# A nanobody against a CheY-like chemotaxis protein

The nanobody covers a largely helical surface of a CheY-like chemotaxis protein from Parvularcula, where nonpolar side chains lie among acidic residues and short loops.

Target sequence: MQALRVTEDASDGAPPLELEGARILLAEDEFLIALGLQMEFEERGALVTVVDSVAAGLELLHQGFDAAVLDVRLADGDVYPLADALRAAGIGFVFHSGHADAGELRERYPGADALSKPVWPTALLKAVVAIGAG

Starting nanobody: QVQLQESGGGLVQPGGSLRLSCAASGSLSTNNLMGWYRQTPGNQRELVATIINEDTLFYADSLKGRFTISRENAENTVYLQMNSLKPEDTAIYYCKYEAFPESRFGEEYWGQGTQVTVSS

Predicted structure:
Amino acid sequence: MQALRVTEDASDGAPPLELEGARILLAEDEFLIALGLQMEFEERGALVTVVDSVAAGLELLHQGFDAAVLDVRLADGDVYPLADALRAAGIGFVFHSGHADAGELRERYPGADALSKPVWPTALLKAVVAIGAG
Amino acid sequence: QVQLQESGGGLVQPGGSLRLSCAASGSLSTNNLMGWYRQTPGNQRELVATIINEDTLFYADSLKGRFTISRENAENTVYLQMNSLKPEDTAIYYCKYEAFPESRFGEEYWGQGTQVTVSS
């Protein structure tokens, strides 16, 4: 005889998620894109704050963020004032941009990755994780 | 700690101009951002303009180029030049100083506010 035993293990030994506890500012004014990215990051343990404008991002900066994901164009203009404020705050960021911005972004923000739309969420996730790793 | 001293508000006729100033003093941070917000009764404060330096500034769209923010970094003083004032610009204007003395951790400081009243 072999009796099957159902054991319940109350402890959770699972390793932390890739973005566990990371505070992410997501600046994106296209609703479905923002929702999709938010869901992907939250599934990996992130605490995501979504803004659709430069003004909204600037108003929330004091809350503190570990990283940001920035569309180049937002509802109230180009993202550059927000990107510059994030840099002044020592918060790393990656651009999630349309097709033709890469040259200007590279010159203005040489330390920041720029991923062209459409991009797989896993590629953007990897770039964000690399910001936290330093 | 940061202290903010605002001045320049007052009563003005439509079409007039005012220049607000805000001097920051105390334990200032090299990594900081200054700006102006305004608030009418019953509403949340709204962004008017922010500045780090002459190349890094932002204006809310509602201003339509009538306001200019500037900053004298040596004196840690920010100015808001307001031209072609309208009754809709009547509000309390607040100076904001946001410091990042340690990376990723912001400290925000607000002035007492200065009243701007544009007579109808």

All structures here are computer models, and the binding effects are predicted from them, not measured. Numbering runs sequentially along each chain, without an antibody numbering scheme. Mutations are always in the binder, and each variant is compared with the working design, the best one so far.

## F58Q

Q: Binder F58, in CDR2, rests against target V54, A55, L58, D76 and P81. Where does F58Q stand relative to the working design?

A: Far behind in predicted binding, with no reliable pose. Polar glutamine probably cannot replace the ring on this mostly nonpolar patch.

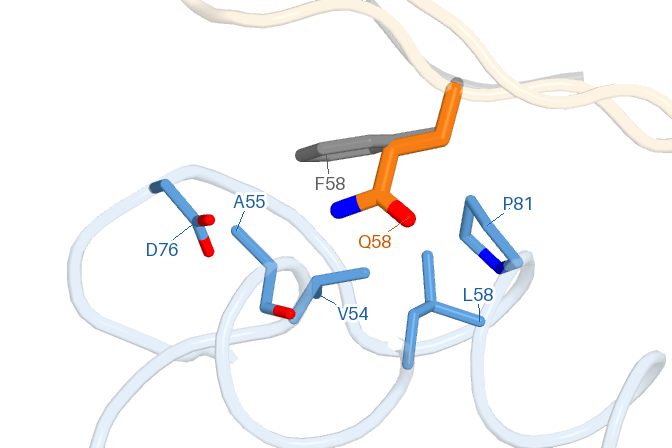
F58Q overlaid on the earlier pose near V54, A55, L58, D76 and P81, with the old side chain gray, the new one orange and target residues blue. Here and below, any dashes link polar atoms that lie close in one sampled model; a bond that most other predictions lack is treated as absent in the text.

## G106N

Q: G106, in CDR3, grazes target H62. Is G106N an upgrade?

A: No, it is a large predicted downgrade, and the model cannot place the binder with confidence. The loop may need glycine's small size or backbone freedom.

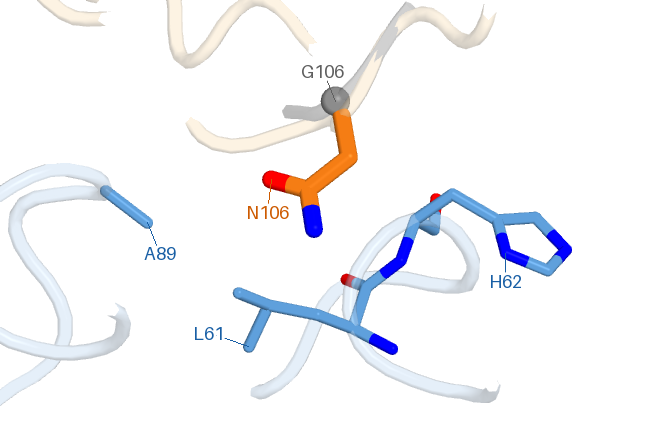
G106N overlaid on the earlier pose near target L61, H62 and A89.

## K96R + E108T

Q: In CDR3, K96 brushes target L58 and E59, while E108 lies against target H62 and hydrogen-bonds to it. What is the likely effect of K96R + E108T?

A: Likely a large loss in binding, with no dependable pose. Threonine may be too short to reach H62, or arginine too bulky; their effects cannot be separated.

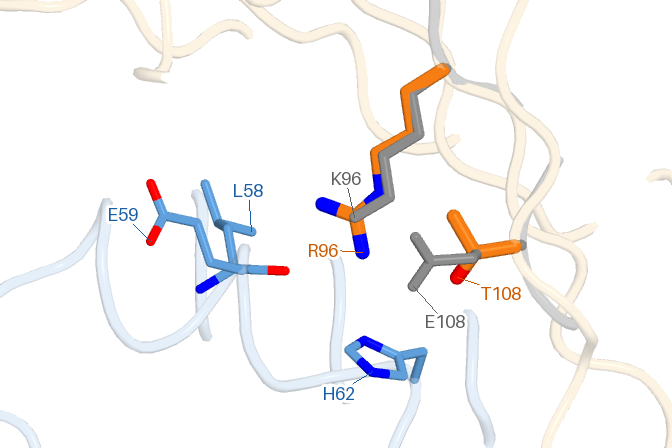
K96R + E108T overlaid on the earlier pose near target L58, E59 and H62.

## T56S

Q: T56, in CDR2, touches target D84 and hydrogen-bonds to it. Where does T56S stand?

A: Far ahead in predicted binding, and it becomes the working design. Serine keeps the same contacts, so they do not explain the gain. Dropping threonine's methyl group may let the hydroxyl settle more easily against the carboxylate.

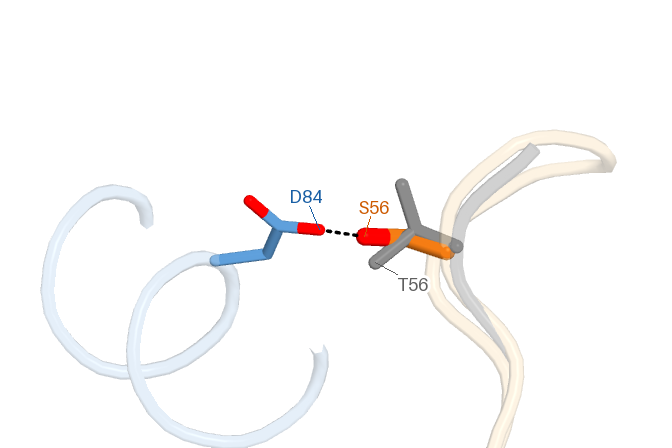
T56S beside target D84.

## R104Y

Q: R104, in CDR3, forms a salt bridge with target D66, contacts D66 and I91, and makes backbone hydrogen bonds with F65 and A89. Is R104Y an upgrade?

A: No, the prediction is a large downgrade. Tyrosine lies against target G90 and I91, but the salt bridge and backbone bonds disappear. The positive charge probably helps anchor the loop.

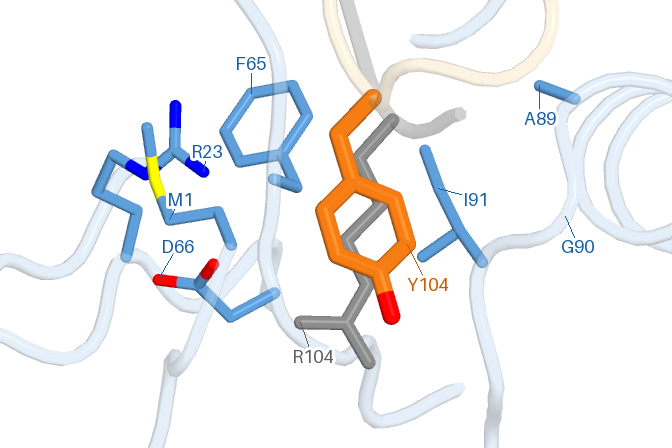
R104Y among target residues including F65, D66, A89, G90 and I91.

## E98Y

Q: E98, in CDR3, touches target H62 and hydrogen-bonds to its backbone. What is the likely effect of E98Y?

A: Likely no real change in binding, so E98 stays. Tyrosine contacts target L61 and H62 and bonds to the L61 backbone instead. Gains elsewhere, such as binder N31 bonding to the target A88 backbone, may offset losses such as binder F100's contact with L61.

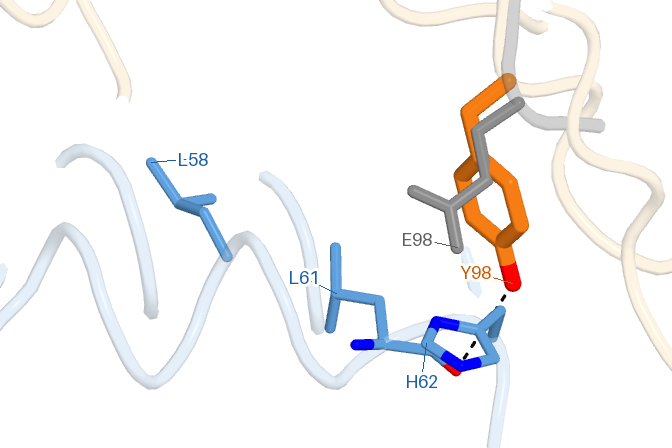
E98Y near target L58, L61 and H62.

## S56N

Q: Binder S56 sits against target D84 and hydrogen-bonds to it. Where does S56N stand?

A: Far behind, by prediction, and without a trustworthy pose. Asparagine can also donate hydrogen bonds, but with serine ahead of both it and threonine, this position seems to favor a very small donor.

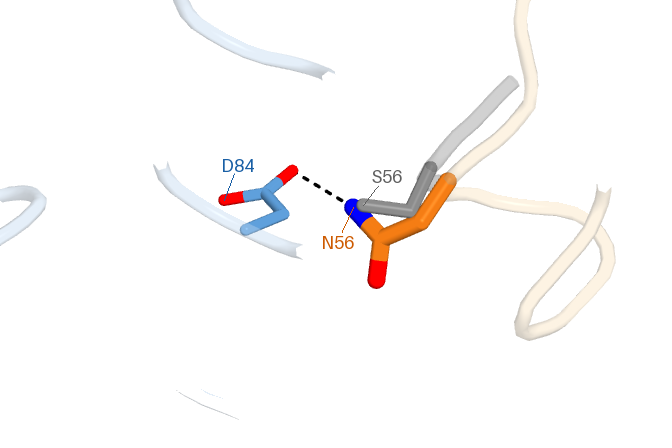
S56N beside target D84.

## L33I + F100E

Q: L33, in CDR1, lightly touches target L58, L61 and A85, and F100, in CDR3, rests on target L61 and A89. Is L33I + F100E an upgrade?

A: No, it is a large predicted downgrade, and no convincing pose emerges. Placing a charge against nonpolar residues is a plausible cause, though L33I may contribute.

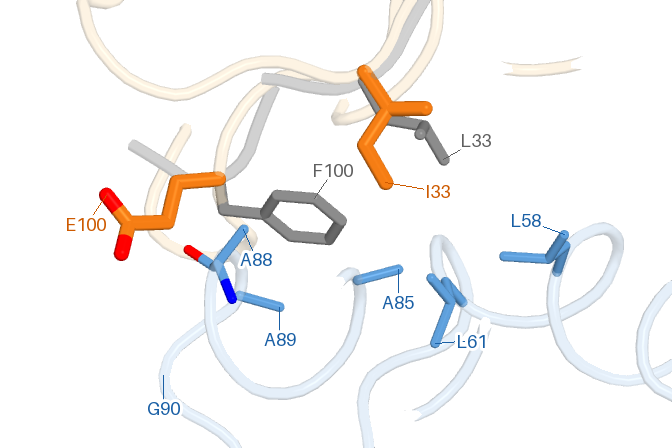
L33I + F100E overlaid on the earlier pose near target L58, L61, A85, A88 and A89.

## T50F

Q: T50, in CDR2, only skims target L58. What is the likely effect of T50F?

A: Likely a loss in binding. Phenylalanine presses against target L58 and A85, and binder L33 also gains contact with A85. These added contacts do not explain the loss, though the ring may crowd its neighbors.

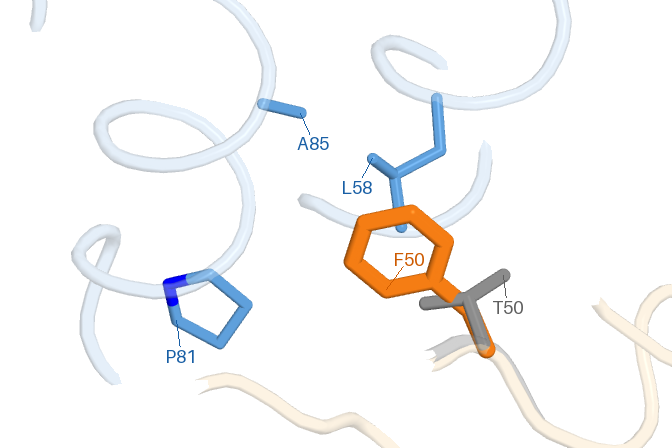
T50F near target L58, P81 and A85.

## N31T + F105R

Q: N31, in CDR1, grazes target A88, and F105, in CDR3, brushes target R23, Q63 and G64. Where does N31T + F105R stand?

A: Ahead in predicted binding, and both mutations join the working design. T31 and binder F100 now rest against target A88. R105 bonds to the target Q63 backbone and contacts G64, despite the like charge of target R23 nearby. Binder G106 moves its backbone bond from target H62 to L61, while binder E98 and R104 lose some packing. A closer fit at either mutated site could account for the gain.

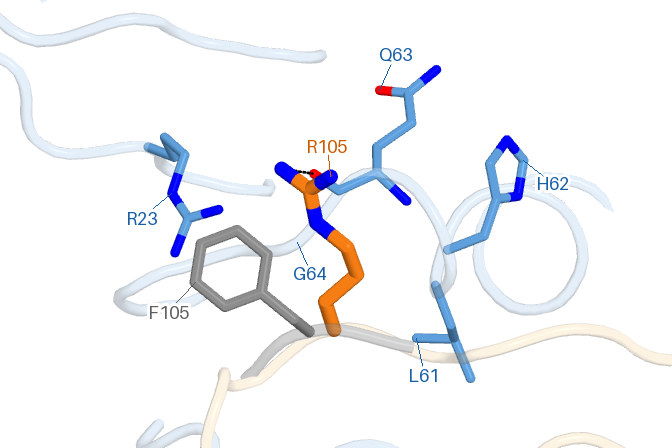
F105R near target R23, L61, H62, Q63 and G64.

## E102R

Q: E102, in CDR3, has no lasting contact with the target. Is E102R an upgrade?

A: No, it is a large predicted downgrade, with no reliable pose. Direct contacts offer no explanation. Reversing a charge close to binder R104 and R105 might disturb the loop.

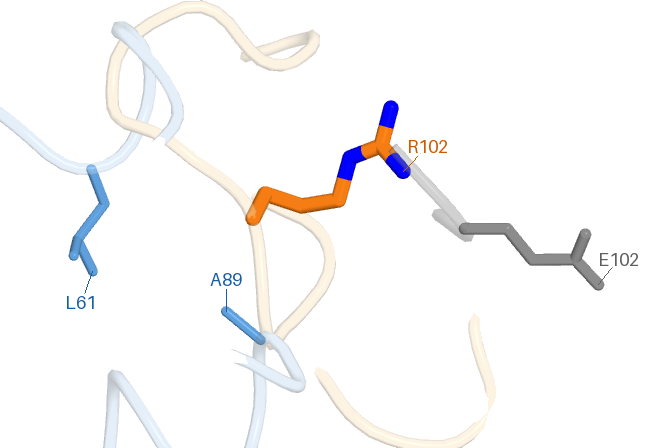
E102R overlaid on the earlier pose near target L61 and A89.

## F58Y + S103G

Q: Binder F58 covers target V54, A55, L58, D76 and P81, while S103, in CDR3, makes no consistent contact in the working design. What is the likely effect of F58Y + S103G?

A: Likely a loss in binding. Tyrosine keeps the ring's contacts and adds a hydrogen bond to target D76, and glycine grazes target A89. However, binder F100 loses target A88, R104 its bond to F65, and R105 its contact with G64. CDR3 may have shifted, but neither mutation can be singled out.

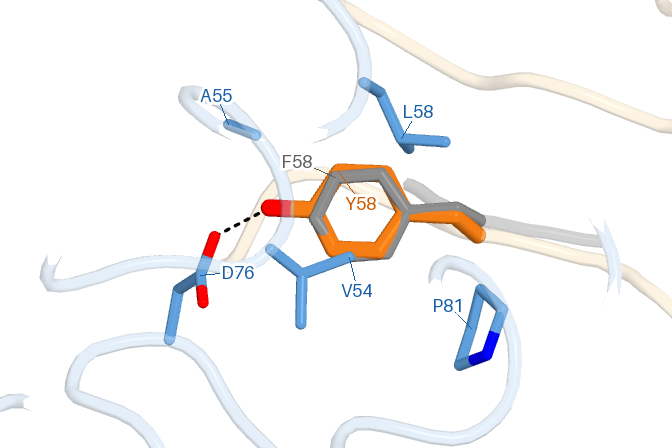
F58Y against target V54, A55, L58, D76 and P81.

## R105P

Q: Binder R105 bonds to the target Q63 backbone and touches G64, close to R23. Where does R105P stand?

A: Far behind in predicted binding. Proline makes no sustained contact, binder F100 loses target L61, and binder R104 loses both its F65 bond and its D66 salt bridge. Proline's rigid backbone probably distorts the loop.

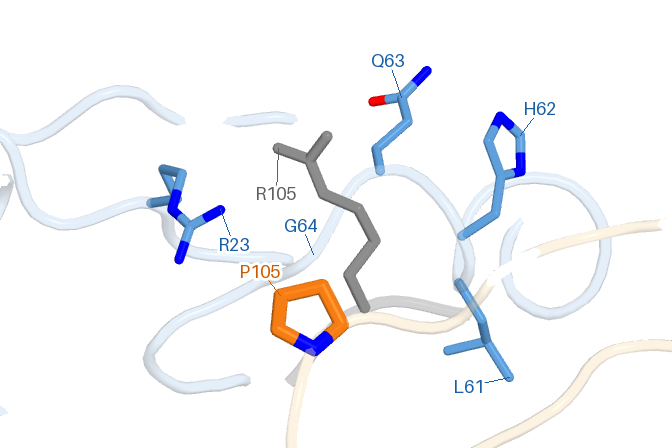
R105P near target R23, L61, H62, Q63 and G64.

## F58Y + F100L

Q: Binder F58 lies on the patch around target L58, and binder F100 spans target L61, A88 and A89. Is F58Y + F100L an upgrade?

A: No, it is a predicted downgrade. Tyrosine again bonds to target D76, but leucine keeps only A89, and binder R104 loses target F65 and I91. Leucine may be too small to span its site, although F58Y could share responsibility.

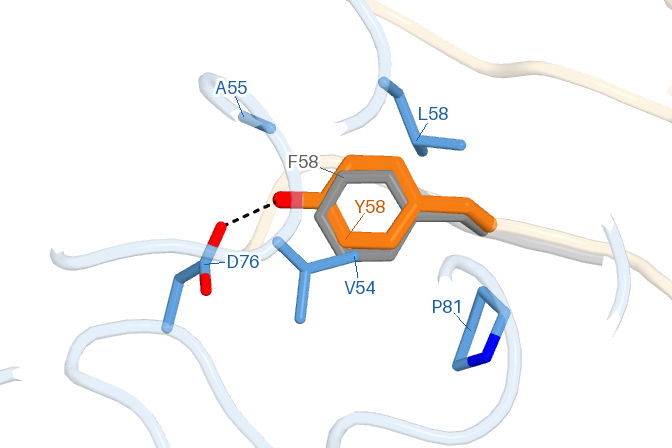
F58Y beside target V54, A55, L58, D76 and P81.

## F58Y + E102R

Q: Binder F58 contacts target V54, A55, L58, D76 and P81, whereas binder E102 has no stable partner on the target. What is the likely effect of F58Y + E102R?

A: Likely a large loss in binding, with no dependable pose. E102R does the same alone, so it is probably enough to explain this result.

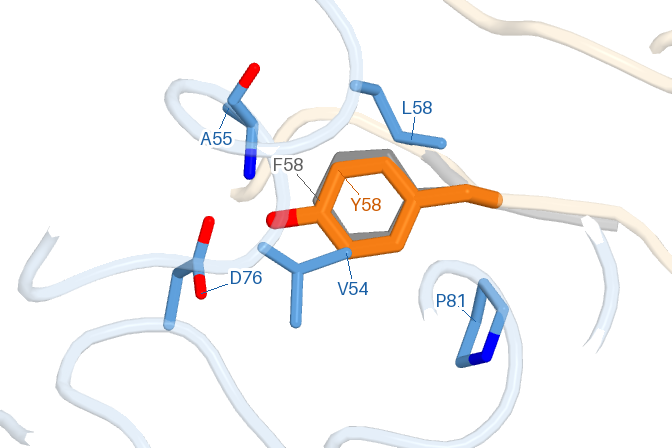
F58Y overlaid on the earlier pose near target V54, A55, L58, D76 and P81.

## The resulting design

The best design overall carries N31T + T56S + F105R. Its predicted binding is far better than the starting nanobody's, and its interface is modelled with confidence.

Final sequence: QVQLQESGGGLVQPGGSLRLSCAASGSLSTTNLMGWYRQTPGNQRELVATIINEDSLFYADSLKGRFTISRENAENTVYLQMNSLKPEDTAIYYCKYEAFPESRRGEEYWGQGTQVTVSS

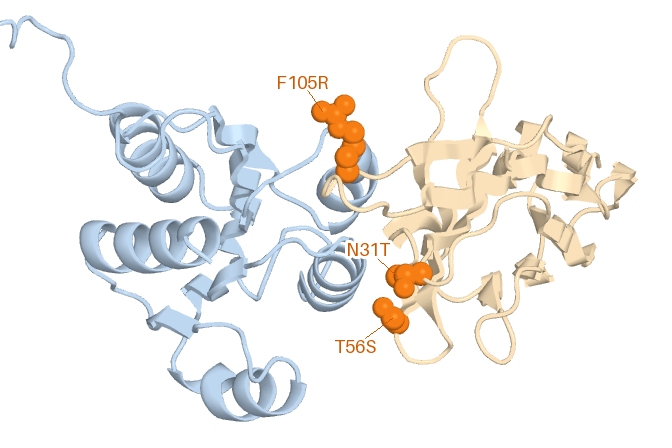
The whole final complex, with the target pale blue, the binder pale orange and side chains that differ from the start as orange spheres.

## What this target wants

The predictions favor nonpolar rings at binder positions 58 and 100: phenylalanine over target V54, A55, L58 and P81, and another across L61, A88 and A89, though position 100 is only varied in pairs. They favor a small hydroxyl at 56 facing target D84, arginine at 104 facing D66, and glycine at 106. T31 and R105 are favored together, reaching target A88 and the Q63 backbone. Binder E108 and E98 bond to target H62, although tyrosine serves about as well at 98.

The predictions disfavor glutamine at 58, asparagine at 56 or 106, a bulky ring at 50, arginine at 102, tyrosine at 104 and proline at 105. Extra contacts alone are a poor guide: tyrosine at 58 can add a hydrogen bond, yet no variant carrying it improves predicted binding.